# Side-chain replacements in a minibinder against a Nocardioides oxidoreductase

The target was an NAD(P)H-dependent oxidoreductase from Nocardioides, possibly a single domain of the full protein.

Target sequence: MKIAVIVGSTRPQRRGSGVGAWIMTQAQEHPGAEFTLLEVADFDLTATYEQRTDKSYEEPTTQRWSDVVDAFDGYVFVTPEYNHGLPAPFKNAVDLLYAEWSGKAVALVGYGTLGAARSVEQWRGVVANLGLVGVGQAVHLQTAEDFDGDELRPPARRVDDTASVLRQLLALTAKLRS

The starting binder had 77 residues, with two helices joined by a loop.

Starting sequence: GDERARRVREARREFRIALYAYENSLEWIDELDDDDDDDDDRRRRRRRSRRADERILRLYARLLRRAWRRYRRALRS

Co-folded model of the target and the binder:
């Protein structure tokens, strides 16, 4: 079973890569699944929407993104909160695809002052509409509680929360695959 | 013919996924209703979490109804 940890931030001085790397370390406790870290910034995506339902795109960057995303059975979305909402580059990456998402599981990991609480809530509607099945519990990494400066230093309860979310994601992914 | 059969299969698949998502969200909300009222912080957190879950539950219910209508329409075509 293959899980993609997708980091949606593209800001130059970003915590998202660190959160993604941390999720990858937590994933080592779940040997029944293969986790892969993906950064949206690495795909050079355009905003040219083709409205395809057959996973066949004329834009080469979209086709490469489709081929990568479609290969996974489930996802972890690692998301900041920009201006009280979900980040535009991540939303664009998700909106470019359609059939690749349906019938798979997703877990949400937010980070920021309030752990991206409002961004996570917006993502729940987006992923549901695309036919993703969301883990009800989300991880919220808060600046004051989970970071020491720029370094991610979550307390034990956050580690426990993350382990619970990852277990639920894998269980849900397994059910959707059967 | 083949086009009709494909539409039926796709609509059935969409319906199955929507049903699964809805049932999953119901189970999650039921777990939140097991409430311990000894701690005001815990009660306040559960109330906020419950409201957010009820909004997403209503979305899943609407998506399920839409998928059901599409599936029934595909069967009748």
């Amino acid at each position: 079973m293959k899980i993609a940890v997708i980091v949606g931030s593209t800001r130059p001085q970003r915590r998202g890569s660190g959160v993604g790397a941390w999720i990858m370390t937590q994933a080592q406790e779940h040997p029944g699944a293969e986790f892969t870290l993906l950064e949206v910034a690495d795909f050079d995506l355009t905003a040219t929407y083709e409205q395809r339902t057959d996973k066949s795109y004329e834009e080469p960057t979209t086709q490469r993104w489709s081929d990568v995303v479609d290969a996974f059975d489930g996802y972890v979305f690692v998301t900041p909160e920009y201006n009280h909402g979900l980040p535009a580059p991540f939303k664009n990456a998700v909106d470019l695809l359609y059939a690749e998402w349906s019938g798979k599981a997703v877990a949400l990991v937010g980070y920021g002052t309030l752990g991206a609480a409002r961004s996570v809530e917006q993502w729940r509607g987006v992923v549901a509409n695309l036919g993703l099945v969301g883990v009800g519990q989300a991880v919220h990494l808060q600046t004051a509680e989970d970071f020491d400066g720029d370094e991610l230093r979550p307390p034990a309860r956050r580690v426990d929360d993350t382990a619970s979310v990852l277990r639920q994601l894998l269980a849900l992914t397994a059910k959707l695959r059967s | 013919g083949d086009e009709r059969a494909r539409r039926v299969r796709e609509a059935r698949r969409e319906f199955r996924i929507a049903l699964y998502a809805y049932e999953n969200s119901l189970e999650w909300i039921d777990e939140l209703d097991d409430d311990d009222d000894d701690d005001d912080d815990r009660r306040r957190r559960r109330r906020r979490s419950r409201r957010a879950d009820e909004r997403i539950l209503r979305l899943y219910a609407r998506l399920l109804r839409r998928a059901w209508r599409r599936y029934r329409r595909a069967l009748r075509s």

The site on the target included helical residues from Arg118 to Asn129 and from Leu172 to Leu176, together with loop residues Gly103, Leu132 to Gln137, and Ser178. All complexes were modelled, and every binding outcome was a prediction drawn from them rather than a measurement.

Each round modified the reference, meaning the best design so far. Replaced residues belonged to the binder, and their contact partners to the target.

## Round 1: Ser49Glu

Ser49, in the second helix, had no steady target contact. Its replacement was predicted to be helpful, and the variant became the reference. Glu49 made no steady contact either, so the interface did not explain the gain.

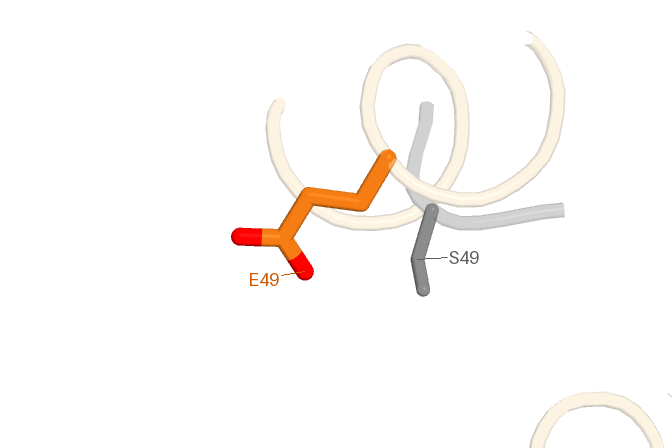
Ser49Glu, with the old side chain gray and the new one orange; target residues, blue in other close-ups, are too distant to appear. Each close-up shows one of several predicted models, with close polar atoms joined by dashes; only those that persist from model to model count as bonds in the text.

## Round 2: Tyr20Gly/Asn24Gly/Trp28Leu/Arg66Gln

In the first helix, Tyr20 rested against Leu176, Asn24 against Val133 and Leu172, and Trp28 against Gly136 and Gln137. Asn24 and Trp28 also hydrogen-bonded to the backbones of Gly134 and Gly136, respectively. Arg66, in the second helix, grazed Asn129.

The modelled interaction became far weaker, and the variant was dropped. It could not be placed reliably on the target. Glycine removes packing surface and destabilizes helices, while leucine lacks tryptophan's hydrogen-bond donor, so several losses may have compounded.

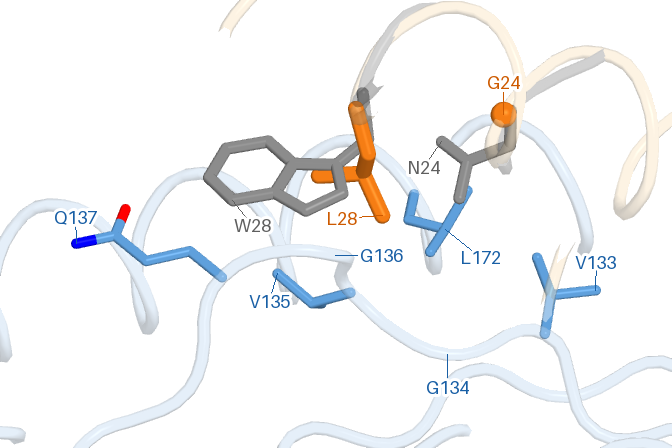
Asn24Gly and Trp28Leu, overlaid on the earlier pose, beside target Val133 to Gln137 and Leu172.

## Round 3: Asn24Val/Ala52Val/Leu63His

Asn24 bridged the Gly134 loop and Leu172, while in the second helix Ala52 touched Glu121 and Leu63 touched Ala128. The combination was predicted to be harmful and was not kept.

Val24 lost the hydrogen bond and only brushed Gly134 and Leu172. Val52 stayed against Glu121, and His63 met Asn129. Elsewhere, binder Ile17, Ile56 and Leu59 gained contacts, but Arg55 lost its salt bridge with Glu121 and Leu59 left Gly125. Poorer packing at position 24 was one possible cause.

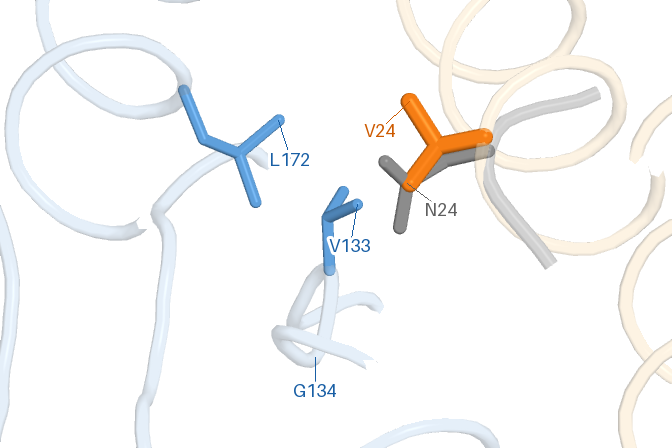
Asn24Val beside target Val133, Gly134 and Leu172.

## Round 4: Glu10Ala/Ile17Val/Ile56Asn

Glu10 had no steady partner, Ile17 lay against Gly103, and Ile56 lay against Arg124. Predicted binding weakened, so the reference stood. Val17 and Asn56 kept the same partners, and Ala10 found none. Smaller or more polar side chains may have buried less nonpolar surface.

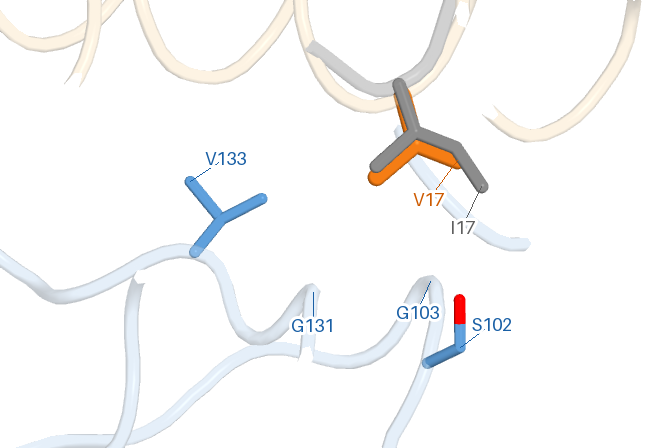
Ile17Val near target Ser102, Gly103, Gly131 and Val133.

## Round 5: Arg76Ala

Arg76, near the binder's C-terminus, did not engage the target. Replacing it was predicted to be harmless but brought no advantage, and it was not adopted. Ala76 also stayed clear of the interface.

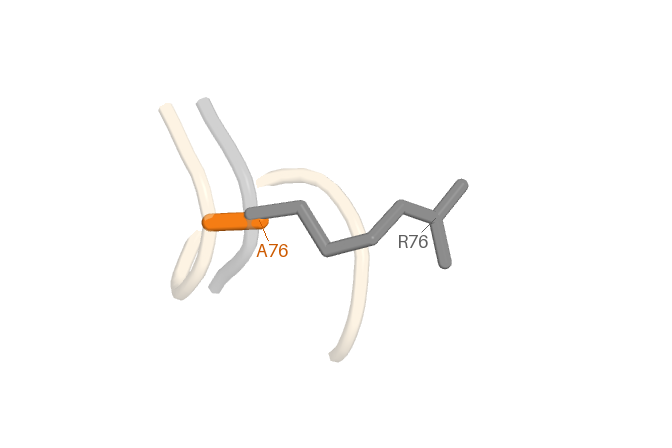
Arg76Ala, with no target residue close enough to be drawn.

## Round 6: Arg13Asn/Trp28Gln/Leu59Thr/Leu63Ser

Arg13 skimmed Ser102 and Gly103, and Trp28 held the loop at Gly136 and Gln137. Leu59 covered Gly125 and Ala128, with Leu63 also on Ala128. This set was predicted to be very harmful and was discarded.

No dependable binding arrangement emerged. Glycine and alanine leave a shallow surface that larger nonpolar side chains can cover, and the polar substitutes probably covered it poorly on both binder helices.

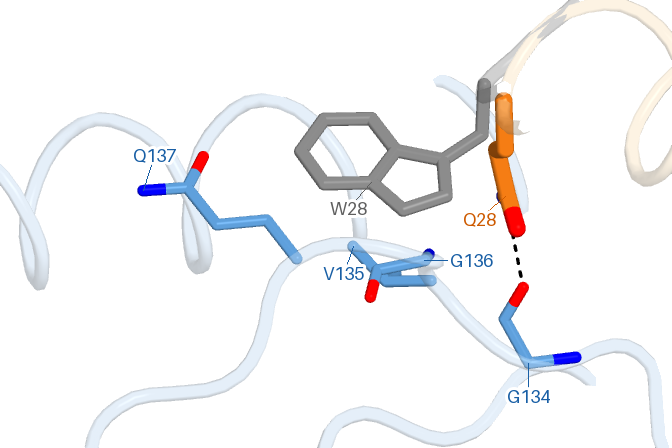
Trp28Gln beside target Gly134 to Gln137.

## Round 7: Asp40Lys

Asp40, in the second helix, lacked a steady target contact. The modelled interaction was essentially unchanged, as was the reference. Lys40 found no partner either, suggesting that charge mattered little here.

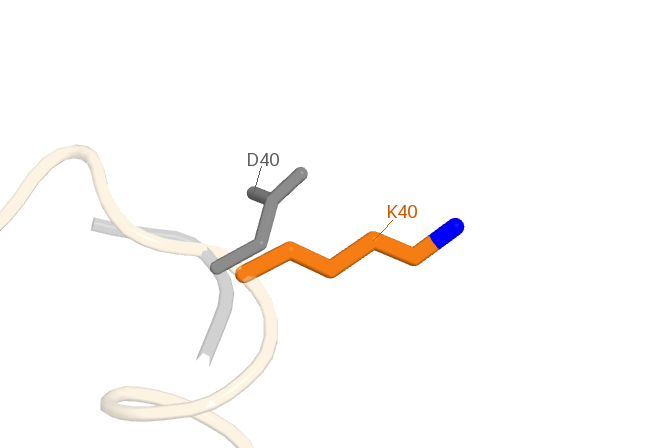
Asp40Lys, with no target residue near enough to show.

## Round 8: Tyr20Ile/Ala52Val/Leu63His

Tyr20 contacted Leu176, Ala52 contacted Glu121, and Leu63 contacted Ala128. The modelled interaction grew stronger, and all three replacements were carried forward.

Ile20 lay against both Lys175 and Leu176, Val52 against Glu121, and His63 against Asn129. Binder Arg16 gained a hydrogen bond to Ser178, and Ile17 reached Leu176, although the Arg55–Glu121 and Leu59–Gly125 contacts disappeared. The compact isoleucine may have let the first helix settle against the target's C-terminus. Round 3 shared the other two replacements, so the opposite outcomes pointed to gaining Ile20, keeping Asn24, or both.

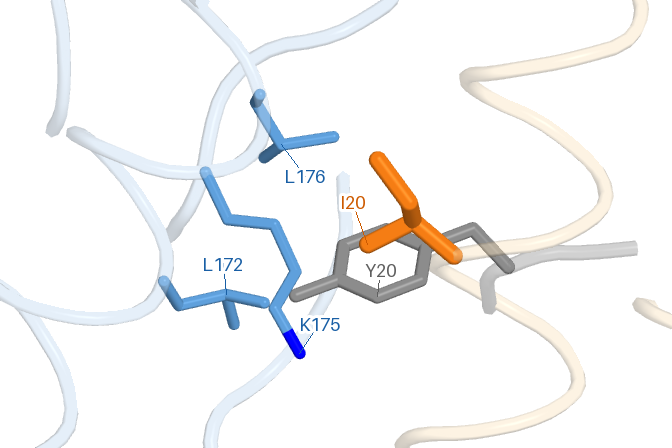
Tyr20Ile beside target Leu172, Lys175 and Leu176.

## Round 9: Arg48Lys

Arg48, in the second helix, formed a salt bridge with Glu121. Lysine was predicted to be harmless, though no improvement, and arginine stayed. Lys48 kept the positive charge but hardly reached Glu121, suggesting that a close salt bridge was dispensable.

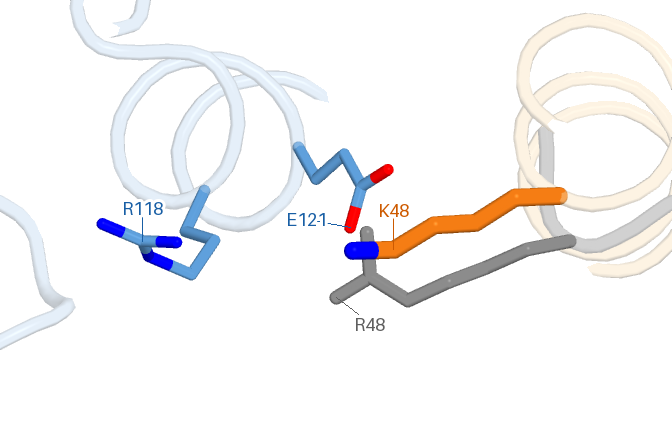
Arg48Lys near target Arg118 and Glu121.

## Round 10: Asn24Phe

Asn24 still touched Val133 and Leu172 and hydrogen-bonded to the Gly134 backbone. Predicted binding held about level, and the reference was retained. Phe24 kept only the Leu172 contact. Its ring may have compensated for the missing hydrogen bond in a way that the smaller valine and glycine could not.

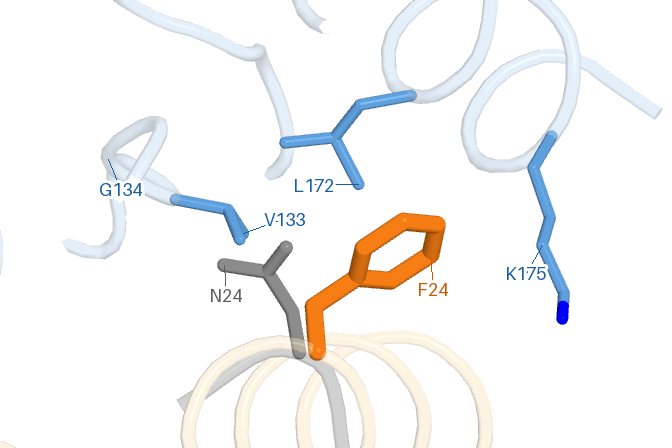
Asn24Phe among target Val133, Gly134, Leu172 and Lys175.

## Round 11: Val52Leu

Val52 sat against Glu121. The replacement made little predicted difference and was not kept. Leu52 additionally reached Arg124, while binder Asp53 formed a salt bridge with Arg124 and Leu59 touched Asn129. These extra contacts evidently brought no net benefit.

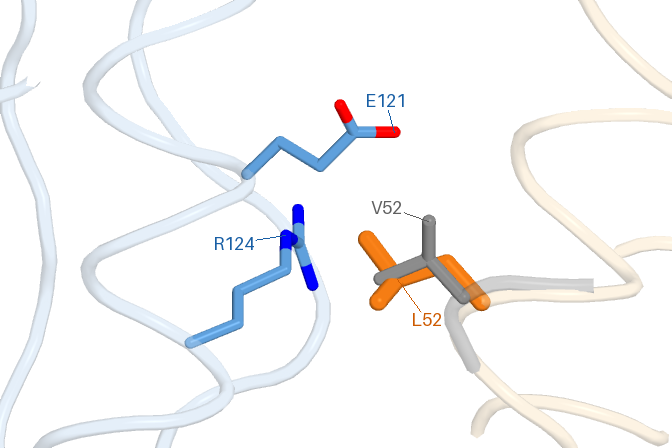
Val52Leu beside target Glu121 and Arg124.

## Round 12: Ala21Val/Ile56Trp/His63Tyr

Ala21 faced Val133, Ile56 faced Arg124, and His63 faced Asn129. The modelled interaction weakened sharply, and the variant was rejected. Its position on the target was uncertain. Every replacement added bulk at an existing contact, so crowding was a plausible cause.

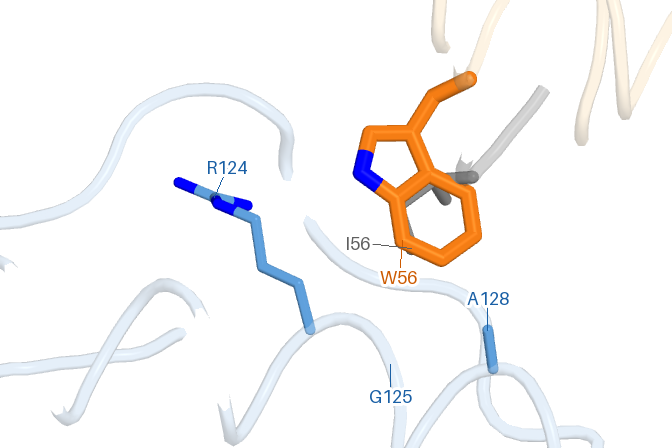
Ile56Trp near target Arg124, Gly125 and Ala128.

## Round 13: Ile20Met/Ala21Thr/Arg48Ala

Ile20 lay along Lys175 and Leu176, Ala21 met Val133, and Arg48 paired with Glu121. Together the replacements were predicted to be severely harmful, leaving the reference in place.

The model gave no trustworthy placement. As in round 12, position 21 had received a β-branched side chain, which may not fit against Val133. Methionine's flexibility and the lost positive charge could also have contributed.

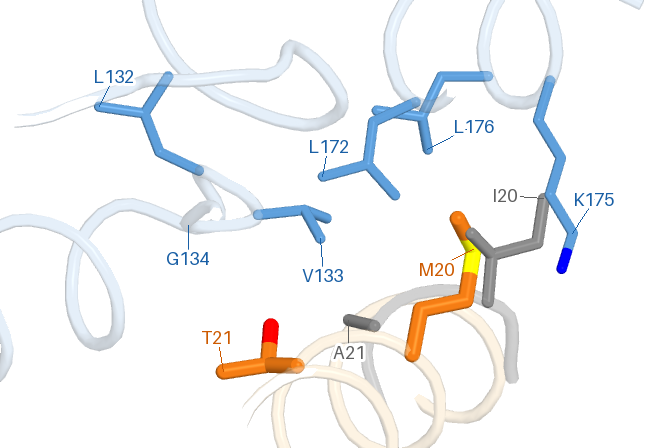
Ile20Met and Ala21Thr near target Leu132 to Gly134, Leu172, Lys175 and Leu176.

## Round 14: Leu19Gln/Asp35Met/Arg45Glu/Trp68Arg

Leu19 in the first helix, Asp35 in the loop, and Arg45 and Trp68 in the second helix all lacked steady target contacts. The set was predicted to be helpful and became the reference.

None of the new residues engaged the target, so contacts offered no explanation. More polar side chains at positions 19 and 68 may have suited the binder's own surface, but no replacement was tested alone.

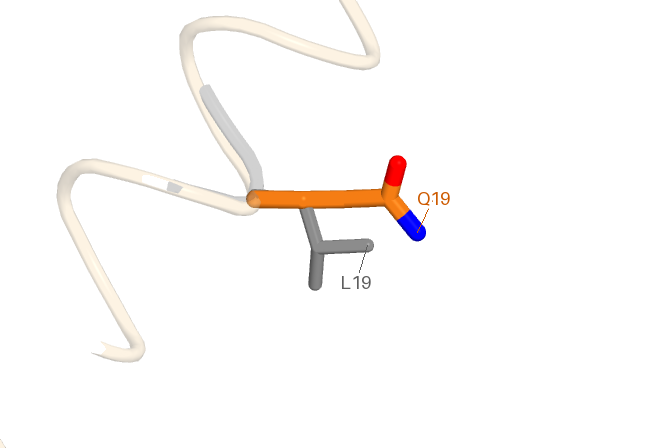
Leu19Gln, with no target residue within drawing range.

## Round 15: Arg16Asn/Arg48Gln/Ile56Leu

Arg16 hydrogen-bonded to Ser178 and to the backbones of Lys175 and Ser178. Arg48 paired with Glu121, and Ile56 spanned Arg124 and Ala128. The modelled interaction got weaker, and the variant was set aside.

Asn16 and Gln48 had no steady partners, and Leu56 retained only Arg124. Binder Tyr60 lost its hydrogen bond to the Gly134 backbone, and binder Arg42 approached the like-charged Arg157. The shorter, neutral amides probably could not match arginine's reach or charge.

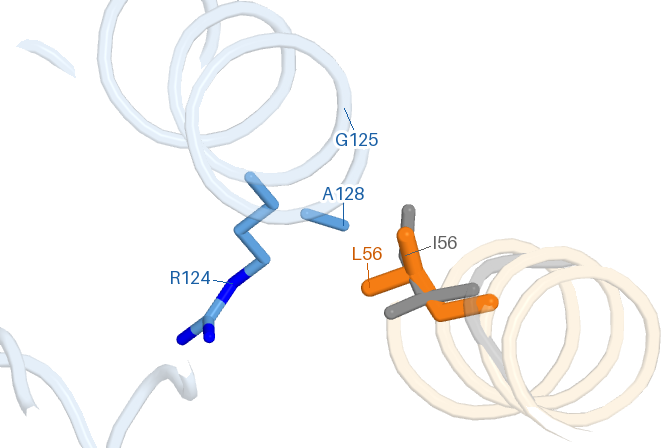
Ile56Leu beside target Arg124, Gly125 and Ala128.

## The resulting design

The round 14 variant was the best overall, combining the replacements from rounds 1, 8 and 14. Its interface was modelled with confidence, and its predicted binding was far stronger than at the start.

Final sequence: GDERARRVREARREFRIAQIAYENSLEWIDELDDMDDDDDDRRRERRRERRVDERILRLYARHLRRARRRYRRALRS

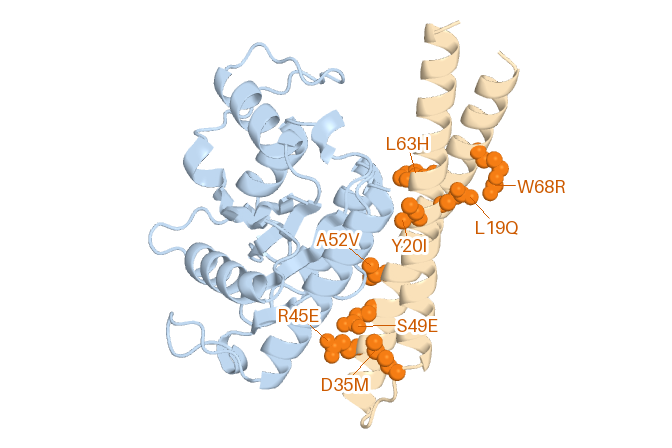
The final complex, with the target pale blue, the binder pale orange, and side chains that differ from the start as orange spheres.

## What the predictions favored

On the binder's first helix, the predictions favored a long hydrogen-bond donor, Arg16, at the target's C-terminus, with aliphatic Ile17 and Ile20 against Leu176. Small Ala21 faced Val133, and Trp28 offered both a broad ring and a hydrogen bond to Gly136. Position 24 accepted either asparagine, which bonded to Gly134, or phenylalanine against Leu172.

On the second helix, they favored a positive residue at 48 near Glu121 and valine or leucine at 52. Ile56 and Leu59 provided nonpolar cover around Ala128, Asp53 paired with Arg124, and Tyr60 hydrogen-bonded to the Leu132 and Gly134 backbones. His63 was carried along but made no steady contact in the final complex.

The predictions disfavored sets that put glycine into the first helix's binding face, enlarged Ala21, replaced Trp28 or Ile56, or removed the interface arginines' charge. These cautions rested on combined replacements, so individual effects remained uncertain. Positions away from the interface also deserved attention, since some changes there improved predicted binding.